# Tuning an antibody against a helix-turn-helix regulator

The target is a helix-turn-helix transcriptional regulator from Mycobacteriales, possibly just one domain of it. Its site is mostly helical, with adjoining loops, and mixes aromatic and polar side chains.

Target sequence: MGEVREAVERDDDDDIIRVPEVARMTGAPQGSVRYWDSTGVGPPSFKLQGRRVYRRGAVRRWIEQQEQAAADQRGGGDAA

Starting antibody Fv: VH: DVQLQESGPGLVKPSQSLSLTCTVTGYSITSGHVWNWIRQFPGNELEWMGYIAYDGRIDYNPSLKSRISITRDTSKNQFFLQLNPVTTEDTATYYCARDGRRDDPEQYWGQGTLVTVSA VL: DIKMTQSPSLMSASPGEKVTMTCSASSSVIFVYWYQQKPRSSPKPWIYLVSNLASGVPARFSGSGSGTSYSLTISSMEAEDAATYYCQQATQLPLTFGAGTKLEIK

The predicted pose of the binder on its target:
Amino acid sequence: MGEVREAVERDDDDDIIRVPEVARMTGAPQGSVRYWDSTGVGPPSFKLQGRRVYRRGAVRRWIEQQEQAAADQRGGGDAA
Amino acid sequence: DVQLQESGPGLVKPSQSLSLTCTVTGYSITSGHVWNWIRQFPGNELEWMGYIAYDGRIDYNPSLKSRISITRDTSKNQFFLQLNPVTTEDTATYYCARDGRRDDPEQYWGQGTLVTVSA
Amino acid sequence: DIKMTQSPSLMSASPGEKVTMTCSASSSVIFVYWYQQKPRSSPKPWIYLVSNLASGVPARFSGSGSGTSYSLTISSMEAEDAATYYCQQATQLPLTFGAGTKLEIK
């Protein structure tokens, strides 16, 4: 059956990650990731047992949103 | 209304410490946002120096990291800049500023205070 | 550090002219701000997050751009728009500003 490969990606999406992994995923320094969170422009985050954490899937979706916004500006407003 | 006001000595000798206070009214510095120090040199170049966030997190411009300290007194709703040691190249107008957030986008800047570093 | 290069450094426009100034980043950025500064005053927030006008900014102003190329446009120059305009990236620490475009009225 051709659907088995997608299960691994869904499991990864639910991972709880911290700033260092967000920095790796976005290619940005850790200080920049913390700054984004403090100014409300970064990936969604939440507190878990007193620590700032992210869902990996939320970070991926945020990256995709930034890529789409950039493509829309390049395409002269192709966005629907 | 949110207001920020810089204060401190306007004249500092080389090799000494520059210390400035930002007094904030109309918003608690622990309620949100990041709280910056920014300076403008006599040639009008702007430089971000660093911030202290509402939760106490600090980040500095790497160009200043060995000389800069940003702290706060939450009971007085103030945050502070210390730059030590200074040279004549640190002569600038110093601003404190609150960044906007996507969900609360207003930025506020102080009027600025000129600090001259000279012998 | 991301360098923000503003062009032109100095320009003039007559009342009613369309004005466009640019801000180029040395690498791709997402969050760009613009400030207006007049003599003996602090920089005033003017445009936030690329294209949103700060409170009280006239509708003749607009911002646009993506990647490494951003612009501020005035659809019809007015005398009060004479000022220096700075762009700033807020994508990567350290935060960095352009050197400014000084806009004069003819």
């Amino acid at each position: 059956m051709g659907e088995v490969r997608e299960a691994v990606e869904r499991d990864d999406d639910d991972d709880i990650i911290r700033v260092p992994e967000v920095a790796r995923m976005t290619g940005a320094p850790q200080g920049s990731v913390r700054y984004w969170d403090s100014t409300g422009v970064g990936p969604p985050s939440f507190k878990l047992q007193g620590r700032r954490v992210y869902r990996r899937g939320a970070v991926r979706r945020w990256i995709e949103q930034q890529e789409q916004a950039a493509a829309d500006q390049r395409g002269g407003g192709d966005a629907a | 209304d949110v207001q920020l006001q810089e204060s401190g000595p306007g004249l500092v000798k080389p090799s000494q410490s520059l210390s400035l206070t930002c007094t904030v009214t109309g918003y608690s510095i622990t309620s949100g946002h990041v709280w910056n120090w920014i300076r403008q040199f006599p040639g009008n170049e702007l430089e971000w120096m660093g911030y202290i966030a509402y939760d106490g997190r600090i980040d500095y411009n790497p160009s200043l990291k060995s000389r800069i300290s940003i702290t706060r007194d939450t009971s007085k709703n103030q945050f502070f800049l210390q730059l030590n040691p200074v040279t004549t190249e640190d002569t600038a107008t110093y601003y404190c500023a609150r960044d906007g957030r996507r969900d609360d986008p207003e930025q506020y800047w102080g009027q600025g205070t000129l600090v001259t570093v000279s012998a | 550090d991301i360098k923000m290069t503003q062009s032109p450094s100095l320009m003039s426009a007559s009342p009613g002219e369309k004005v466009t100034m640019t801000c180029s980043a040395s690498s791709s950025v997402i969050f760009v701000y613009w400030y207006q500064q007049k003599p003996r005053s602090s920089p005033k927030p003017w445009i936030y997050l690329v294209s949103n006008l700060a409170s009280g900014v006239p509708a003749r102003f607009s911002g646009s751009g993506s990647g490494t190329s951003y612009s501020l446009t005035i659809s019809s120059m007015e005398a009060e728009d004479a000022a220096t305009y700075y762009c700033q990236q807020a994508t990567q620490l350290p935060l960095t500003f352009g050197a400014g475009t000084k806009l004069e009225i003819k």

Binder residues carry H: (heavy chain) or L: (light chain) and are numbered sequentially along each chain; unprefixed residues belong to the target. All structures and outcomes here are a model's predictions, unverified by measurement. Each step is made on, and compared with, the running best.

## Step 1

Q: Does changing H:Gly100 to Pro and H:Arg101 to Thr compromise binding?

A: Yes, predicted binding weakens. In CDR-H3, H:Thr101 still rests against Thr39 but loses arginine's hydrogen bond to the Ser38 backbone. H:Pro100 only grazes Thr39, as glycine did, and may constrain the loop. A new contact between L:Phe31 and Trp62 does not compensate. The starting design stays.

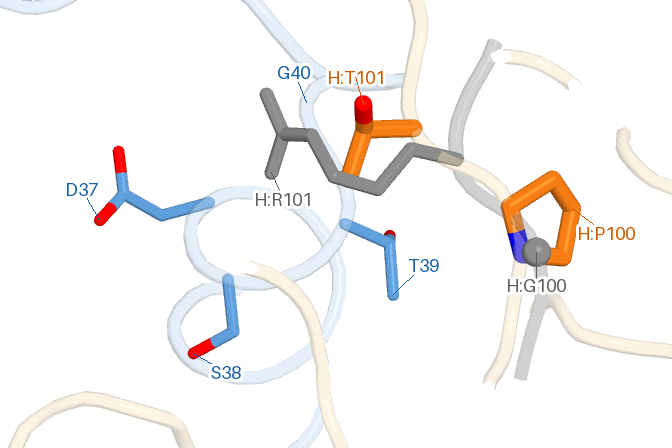
H:Arg101 to Thr and H:Gly100 to Pro near Ser38 and Thr39, with old side chains gray, new ones orange and target residues blue. The close-ups each come from a single predicted structure, whose polar contacts are dashed; only those that persist from model to model count as bonds in the text.

## Step 2

Q: Do H:Arg57 to Tyr and H:Glu106 to Gln raise, lower or preserve binding?

A: They roughly preserve it, in the model. Tyrosine in CDR-H2 keeps the contact with Arg34 while removing a pairing of positive charges, which suggests that repulsion costs little here. H:106 has no steady target contact either way. Neither mutation is kept.

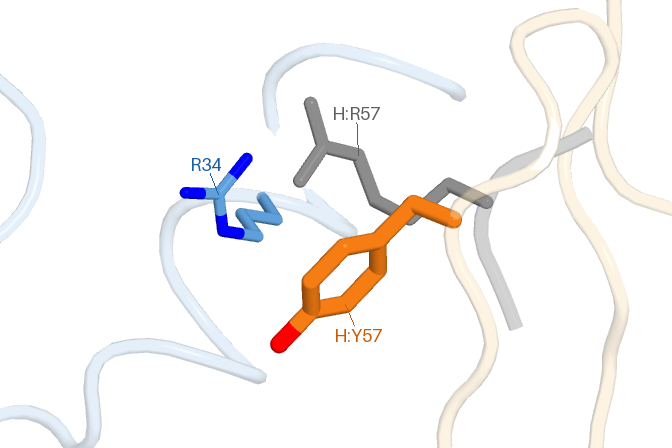
H:Arg57 to Tyr beside Arg34.

## Step 3

Q: After H:Tyr51 to Ile and L:Gln92 to Leu, does the binder attach better?

A: Yes, it is predicted to attach better. H:Ile51 takes over tyrosine's contact with Tyr35, and H:Val34 now meets that ring too. In CDR-L3, L:Leu92 lies against Ala28, whereas glutamine lay against Pro29. Nonpolar side chains plausibly suit both surfaces, though their contributions cannot be separated. This becomes the running best.

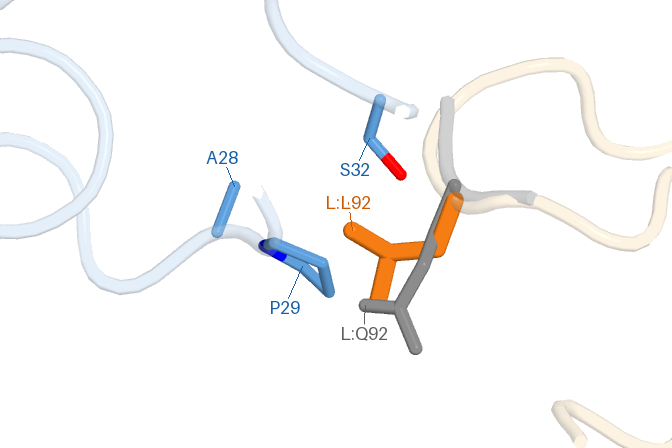
L:Gln92 to Leu near Ala28, Pro29 and Ser32.

## Step 4

Q: What is the likely effect of H:Arg101 to Lys, L:Phe31 to Trp and L:Ala90 to Lys?

A: Likely a gain in binding. In CDR-L1, the larger ring of L:Trp31 keeps Trp36 and Val41 and also reaches Trp62, which may bury more hydrophobic surface. L:Lys90 merely brushes Tyr35. H:Lys101 retains Thr39 without the Ser38 hydrogen bond, so that bond appears dispensable. L:Leu49 loses its packing against Val41. All three mutations carry forward.

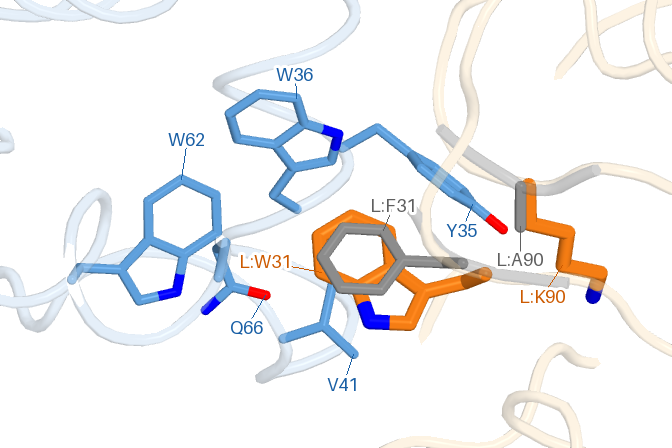
L:Phe31 to Trp and L:Ala90 to Lys near Tyr35, Trp36, Val41 and Trp62.

## Step 5

Q: Do H:His33 to Tyr, H:Ile51 to Phe, H:Asp104 to Asn and H:Gln107 to Glu make the binder stickier?

A: Yes, the model finds it stickier. H:Phe51 replaces isoleucine against Tyr35, where an aromatic ring may fit well. The other three positions make no steady target contact before or after, so contacts cannot explain any share they have. All four join the running best.

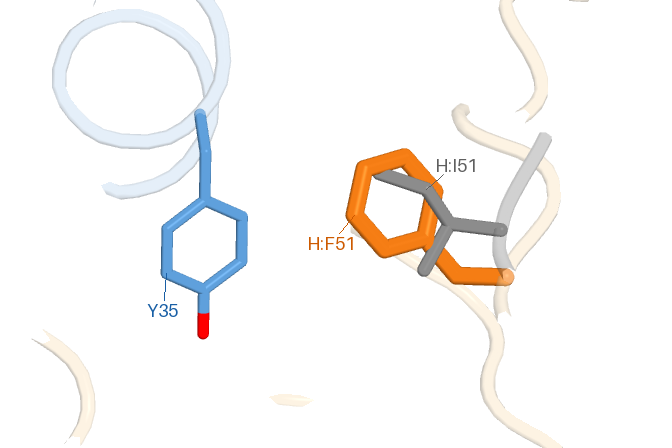
H:Ile51 to Phe beside Tyr35.

## Step 6

Q: Should I worry about H:Asp99 to Ile and H:Arg102 to Tyr?

A: Yes, binding is predicted to worsen sharply. H:Asp99 hydrogen-bonds to Tyr35 and sits against both it and Thr39; isoleucine cannot make that bond and hardly reaches either. H:Tyr102 keeps the backbone-to-backbone bond with Thr39 and adds Val41, making the lost aspartate the likelier cause. Both mutations are discarded.

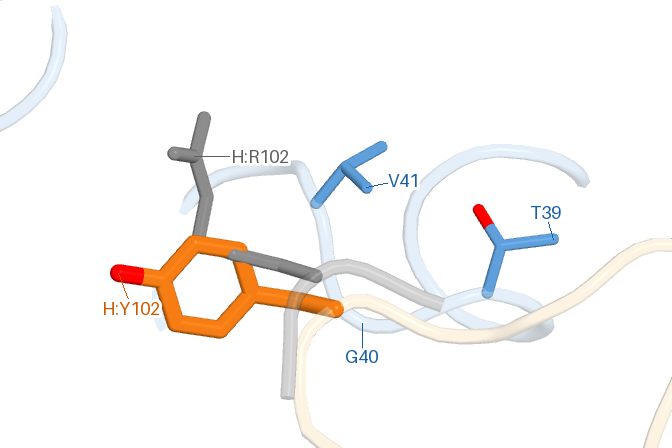
H:Arg102 to Tyr near Thr39, Gly40 and Val41.

## Step 7

Q: Do H:Asp99 to Gln and L:Leu93 to Gln compromise binding?

A: Yes, severely, according to the model, which cannot place the binder with confidence. Both original residues touch Tyr35. Glutamine may be too long to mimic aspartate and too polar to replace leucine, but the new contacts are unknown. The running best stands.

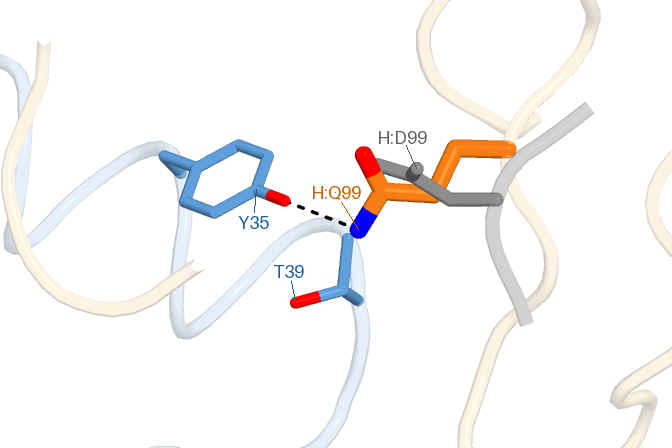
H:Asp99 to Gln with Tyr35 and Thr39.

## Step 8

Q: Do L:Trp31 to Phe, L:Lys90 to Ala and L:Leu92 to Arg raise, lower or preserve binding?

A: They lower predicted binding greatly. The first two undo part of step 4: L:Phe31 no longer reaches Trp62, and L:Ala90 skims Tyr35 and Trp36. L:Arg92 gains a hydrogen bond to the Gly27 backbone and contacts with Ala28 and Pro29, while L:Ile30 picks up Trp62 and L:Leu49 regains Val41. These additions apparently cannot replace what is removed, and nothing is kept.

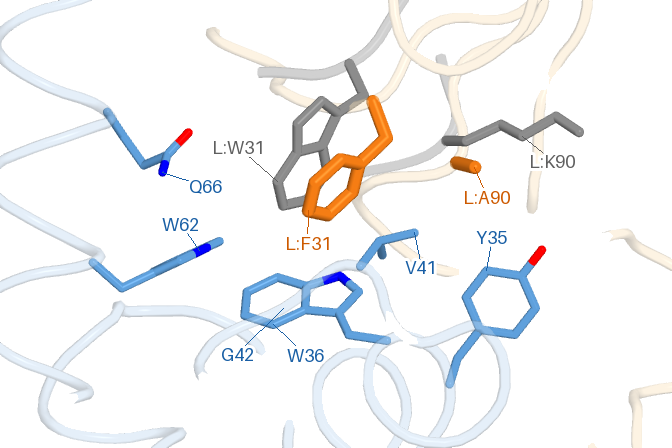
L:Trp31 to Phe and L:Lys90 to Ala near Tyr35, Trp36, Val41 and Trp62.

## Step 9

Q: After H:Asp99 to Trp and L:Leu93 to Phe, does the binder attach better?

A: No, it is expected to attach far less well. H:Trp99 loses the Tyr35 hydrogen bond and the Thr39 contact. L:Phe93 preserves leucine's contacts with Ser32 and Tyr35 and adds Gly31, so suspicion again falls on H:99. The pair is dropped.

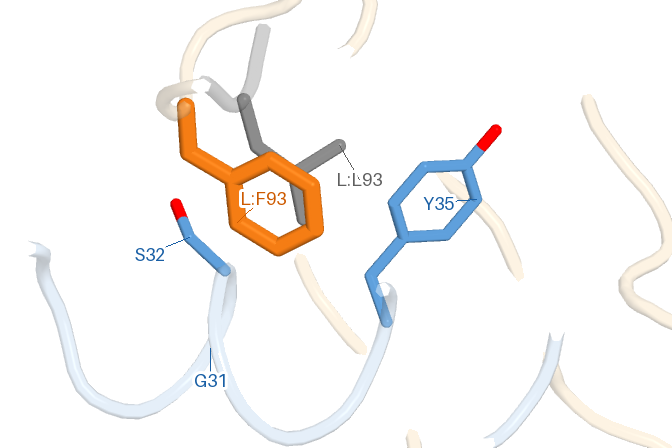
L:Leu93 to Phe near Gly31, Ser32 and Tyr35.

## Step 10

Q: What is the likely effect of H:Phe51 to Asp and L:Trp31 to Tyr?

A: Likely a large loss in binding, with no reliable bound arrangement found. Aspartate puts a charge where a nonpolar ring met Tyr35, and tyrosine offers a smaller, more polar ring to Trp36, Val41 and Trp62. Either could be responsible, and neither is kept.

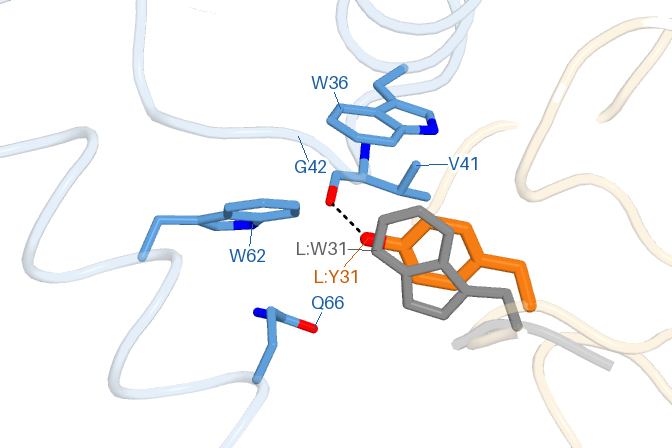
L:Trp31 to Tyr with Trp36, Val41 and Trp62.

## Step 11

Q: Do H:Phe51 to Tyr, H:Arg57 to Glu and L:Leu93 to Val make the binder stickier?

A: No, it is modelled as less sticky. H:Glu57 forms a salt bridge with Arg34, H:Tyr54 gains a hydrogen bond to Arg52, and H:Tyr51 still meets Tyr35. However, the shorter L:Val93 keeps only its backbone bond to Ser32, giving up packing against Ser32 and Tyr35. That loss may outweigh the polar gains. The running best is unchanged.

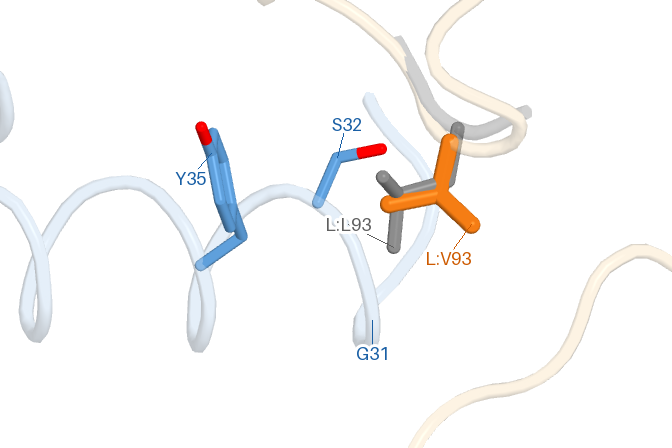
L:Leu93 to Val near Gly31, Ser32 and Tyr35.

## Step 12

Q: Should I worry about H:Gly100 to Trp and L:Trp31 to Leu?

A: Yes, predicted binding falls steeply. L:Leu31 holds only Val41, losing both target tryptophans. H:Trp100 reaches Val41, and H:Arg102 gains contact and a hydrogen bond with Gly40, but these seem poor substitutes for the aromatic cluster. Replacing glycine may also strain the loop. Both are rejected.

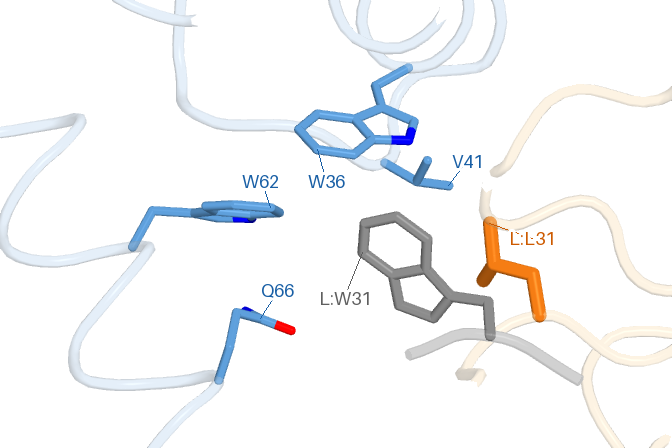
L:Trp31 to Leu near Trp36, Val41 and Trp62.

## Step 13

Q: Do H:Gly100 to Pro, L:Trp31 to Phe, L:Lys90 to Gly and L:Leu92 to Gln compromise binding?

A: Yes, the predicted loss is large. L:Phe31 again misses Trp62, and L:Leu93 loses its packing against Ser32. L:Gln92 meets Pro29 and L:Leu49 recovers Val41, while H:Pro100 and L:Gly90 make only glancing contacts. The smaller ring is a plausible cause, as is altered loop flexibility. None carries forward.

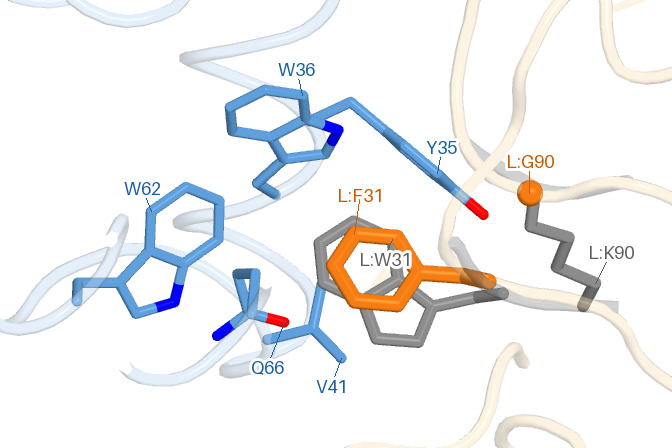
L:Trp31 to Phe and L:Lys90 to Gly near Tyr35, Trp36, Val41 and Trp62.

## Step 14

Q: Do H:Val34 to Gly and L:Thr91 to Arg raise, lower or preserve binding?

A: They lower it sharply, in the model. In CDR-H1, glycine removes the side chain that rested on Tyr35 and only brushes Ser38, perhaps leaving a gap. L:Arg91 retains the backbone hydrogen bond to Trp36, so contacts do not show whether its bulk or charge also matters. Both are set aside.

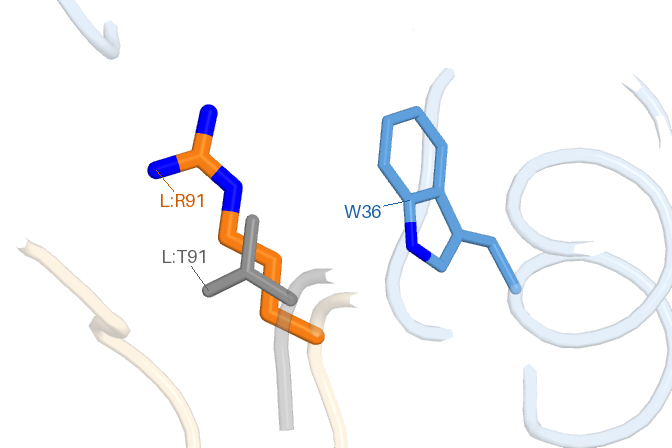
L:Thr91 to Arg beside Trp36.

## Step 15

Q: After H:Arg57 to Lys, H:Arg102 to Lys and L:Leu49 to Ala, does the binder attach better?

A: No, it is predicted to attach less well. H:Lys57 loses contact with Arg34, and L:Ala49 in CDR-L2 gives up a faint touch on Val41. H:Lys102 keeps the Thr39 backbone bond and adds Gly40. The lost contacts may add up. The running best remains.

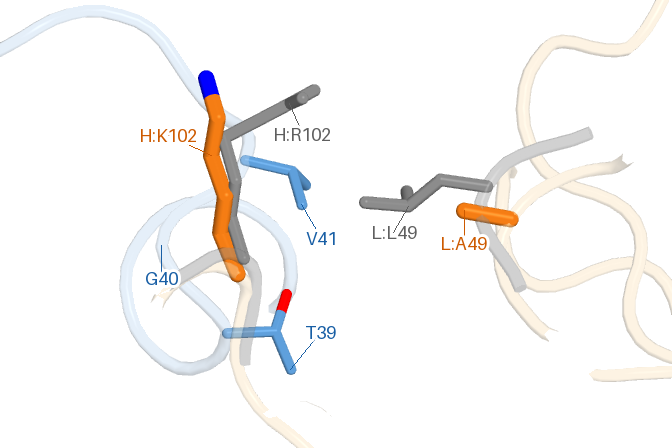
H:Arg102 to Lys and L:Leu49 to Ala near Thr39, Gly40 and Val41.

## Step 16

Q: What is the likely effect of H:Gly100 to Asn, L:Trp31 to Met, L:Leu92 to Trp and L:Leu93 to Met?

A: Likely a large loss in binding. L:Met31 keeps Trp36 and Val41 but not Trp62. L:Trp92 spreads over Ala28, Pro29 and Trp36, L:Met93 adds Gly31 to leucine's contacts, and H:Asn100 still just skims Thr39. Extra CDR-L3 contact apparently cannot offset replacing L:Trp31 and H:Gly100. These mutations are dropped.

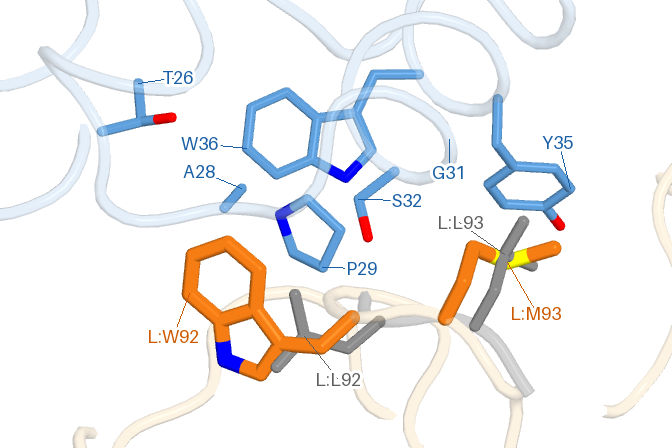
L:Leu93 to Met and L:Leu92 to Trp near Ala28, Pro29, Ser32, Tyr35 and Trp36.

## The best design and what the target wants

The design from step 5, which also carries the mutations retained from steps 3 and 4, is best overall. It is predicted to bind far better than the start, with a confidently modelled interface.

Final sequences: VH: DVQLQESGPGLVKPSQSLSLTCTVTGYSITSGYVWNWIRQFPGNELEWMGFIAYDGRIDYNPSLKSRISITRDTSKNQFFLQLNPVTTEDTATYYCARDGKRDNPEEYWGQGTLVTVSA VL: DIKMTQSPSLMSASPGEKVTMTCSASSSVIWVYWYQQKPRSSPKPWIYLVSNLASGVPARFSGSGSGTSYSLTISSMEAEDAATYYCQQKTLLPLTFGAGTKLEIK

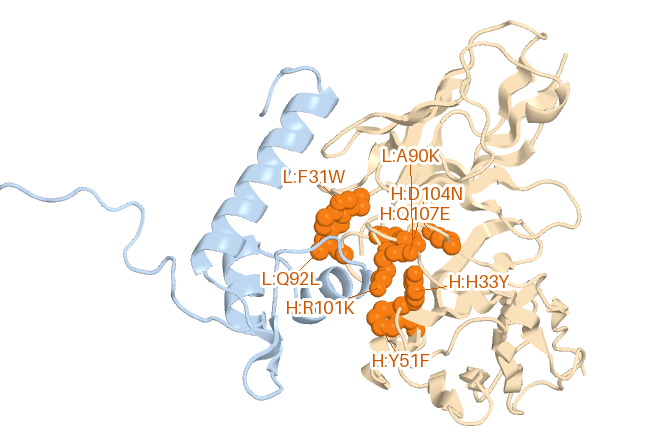
The final complex, with the target pale blue, the binder pale orange and side chains that differ from the start as orange spheres.

The predictions favor surrounding Tyr35 with nonpolar side chains at H:Val34, H:Phe51, L:Leu93 and L:Leu95, plus a hydrogen bond from the short, acidic H:Asp99. They also favor the broad ring of L:Trp31 across Trp36, Val41 and Trp62. Every variant replacing H:Asp99 or L:Trp31 fares far worse, though always alongside other mutations.

Backbone hydrogen bonds from H:102 to Thr39, L:91 to Trp36 and L:93 to Ser32 complete the core, but they persist in poorer designs and seem insufficient alone. The predictions argue against shortening H:34 or L:93, putting a charge at H:51, replacing H:Gly100, or trading packing on the target's aromatic residues for polar contacts at the edge.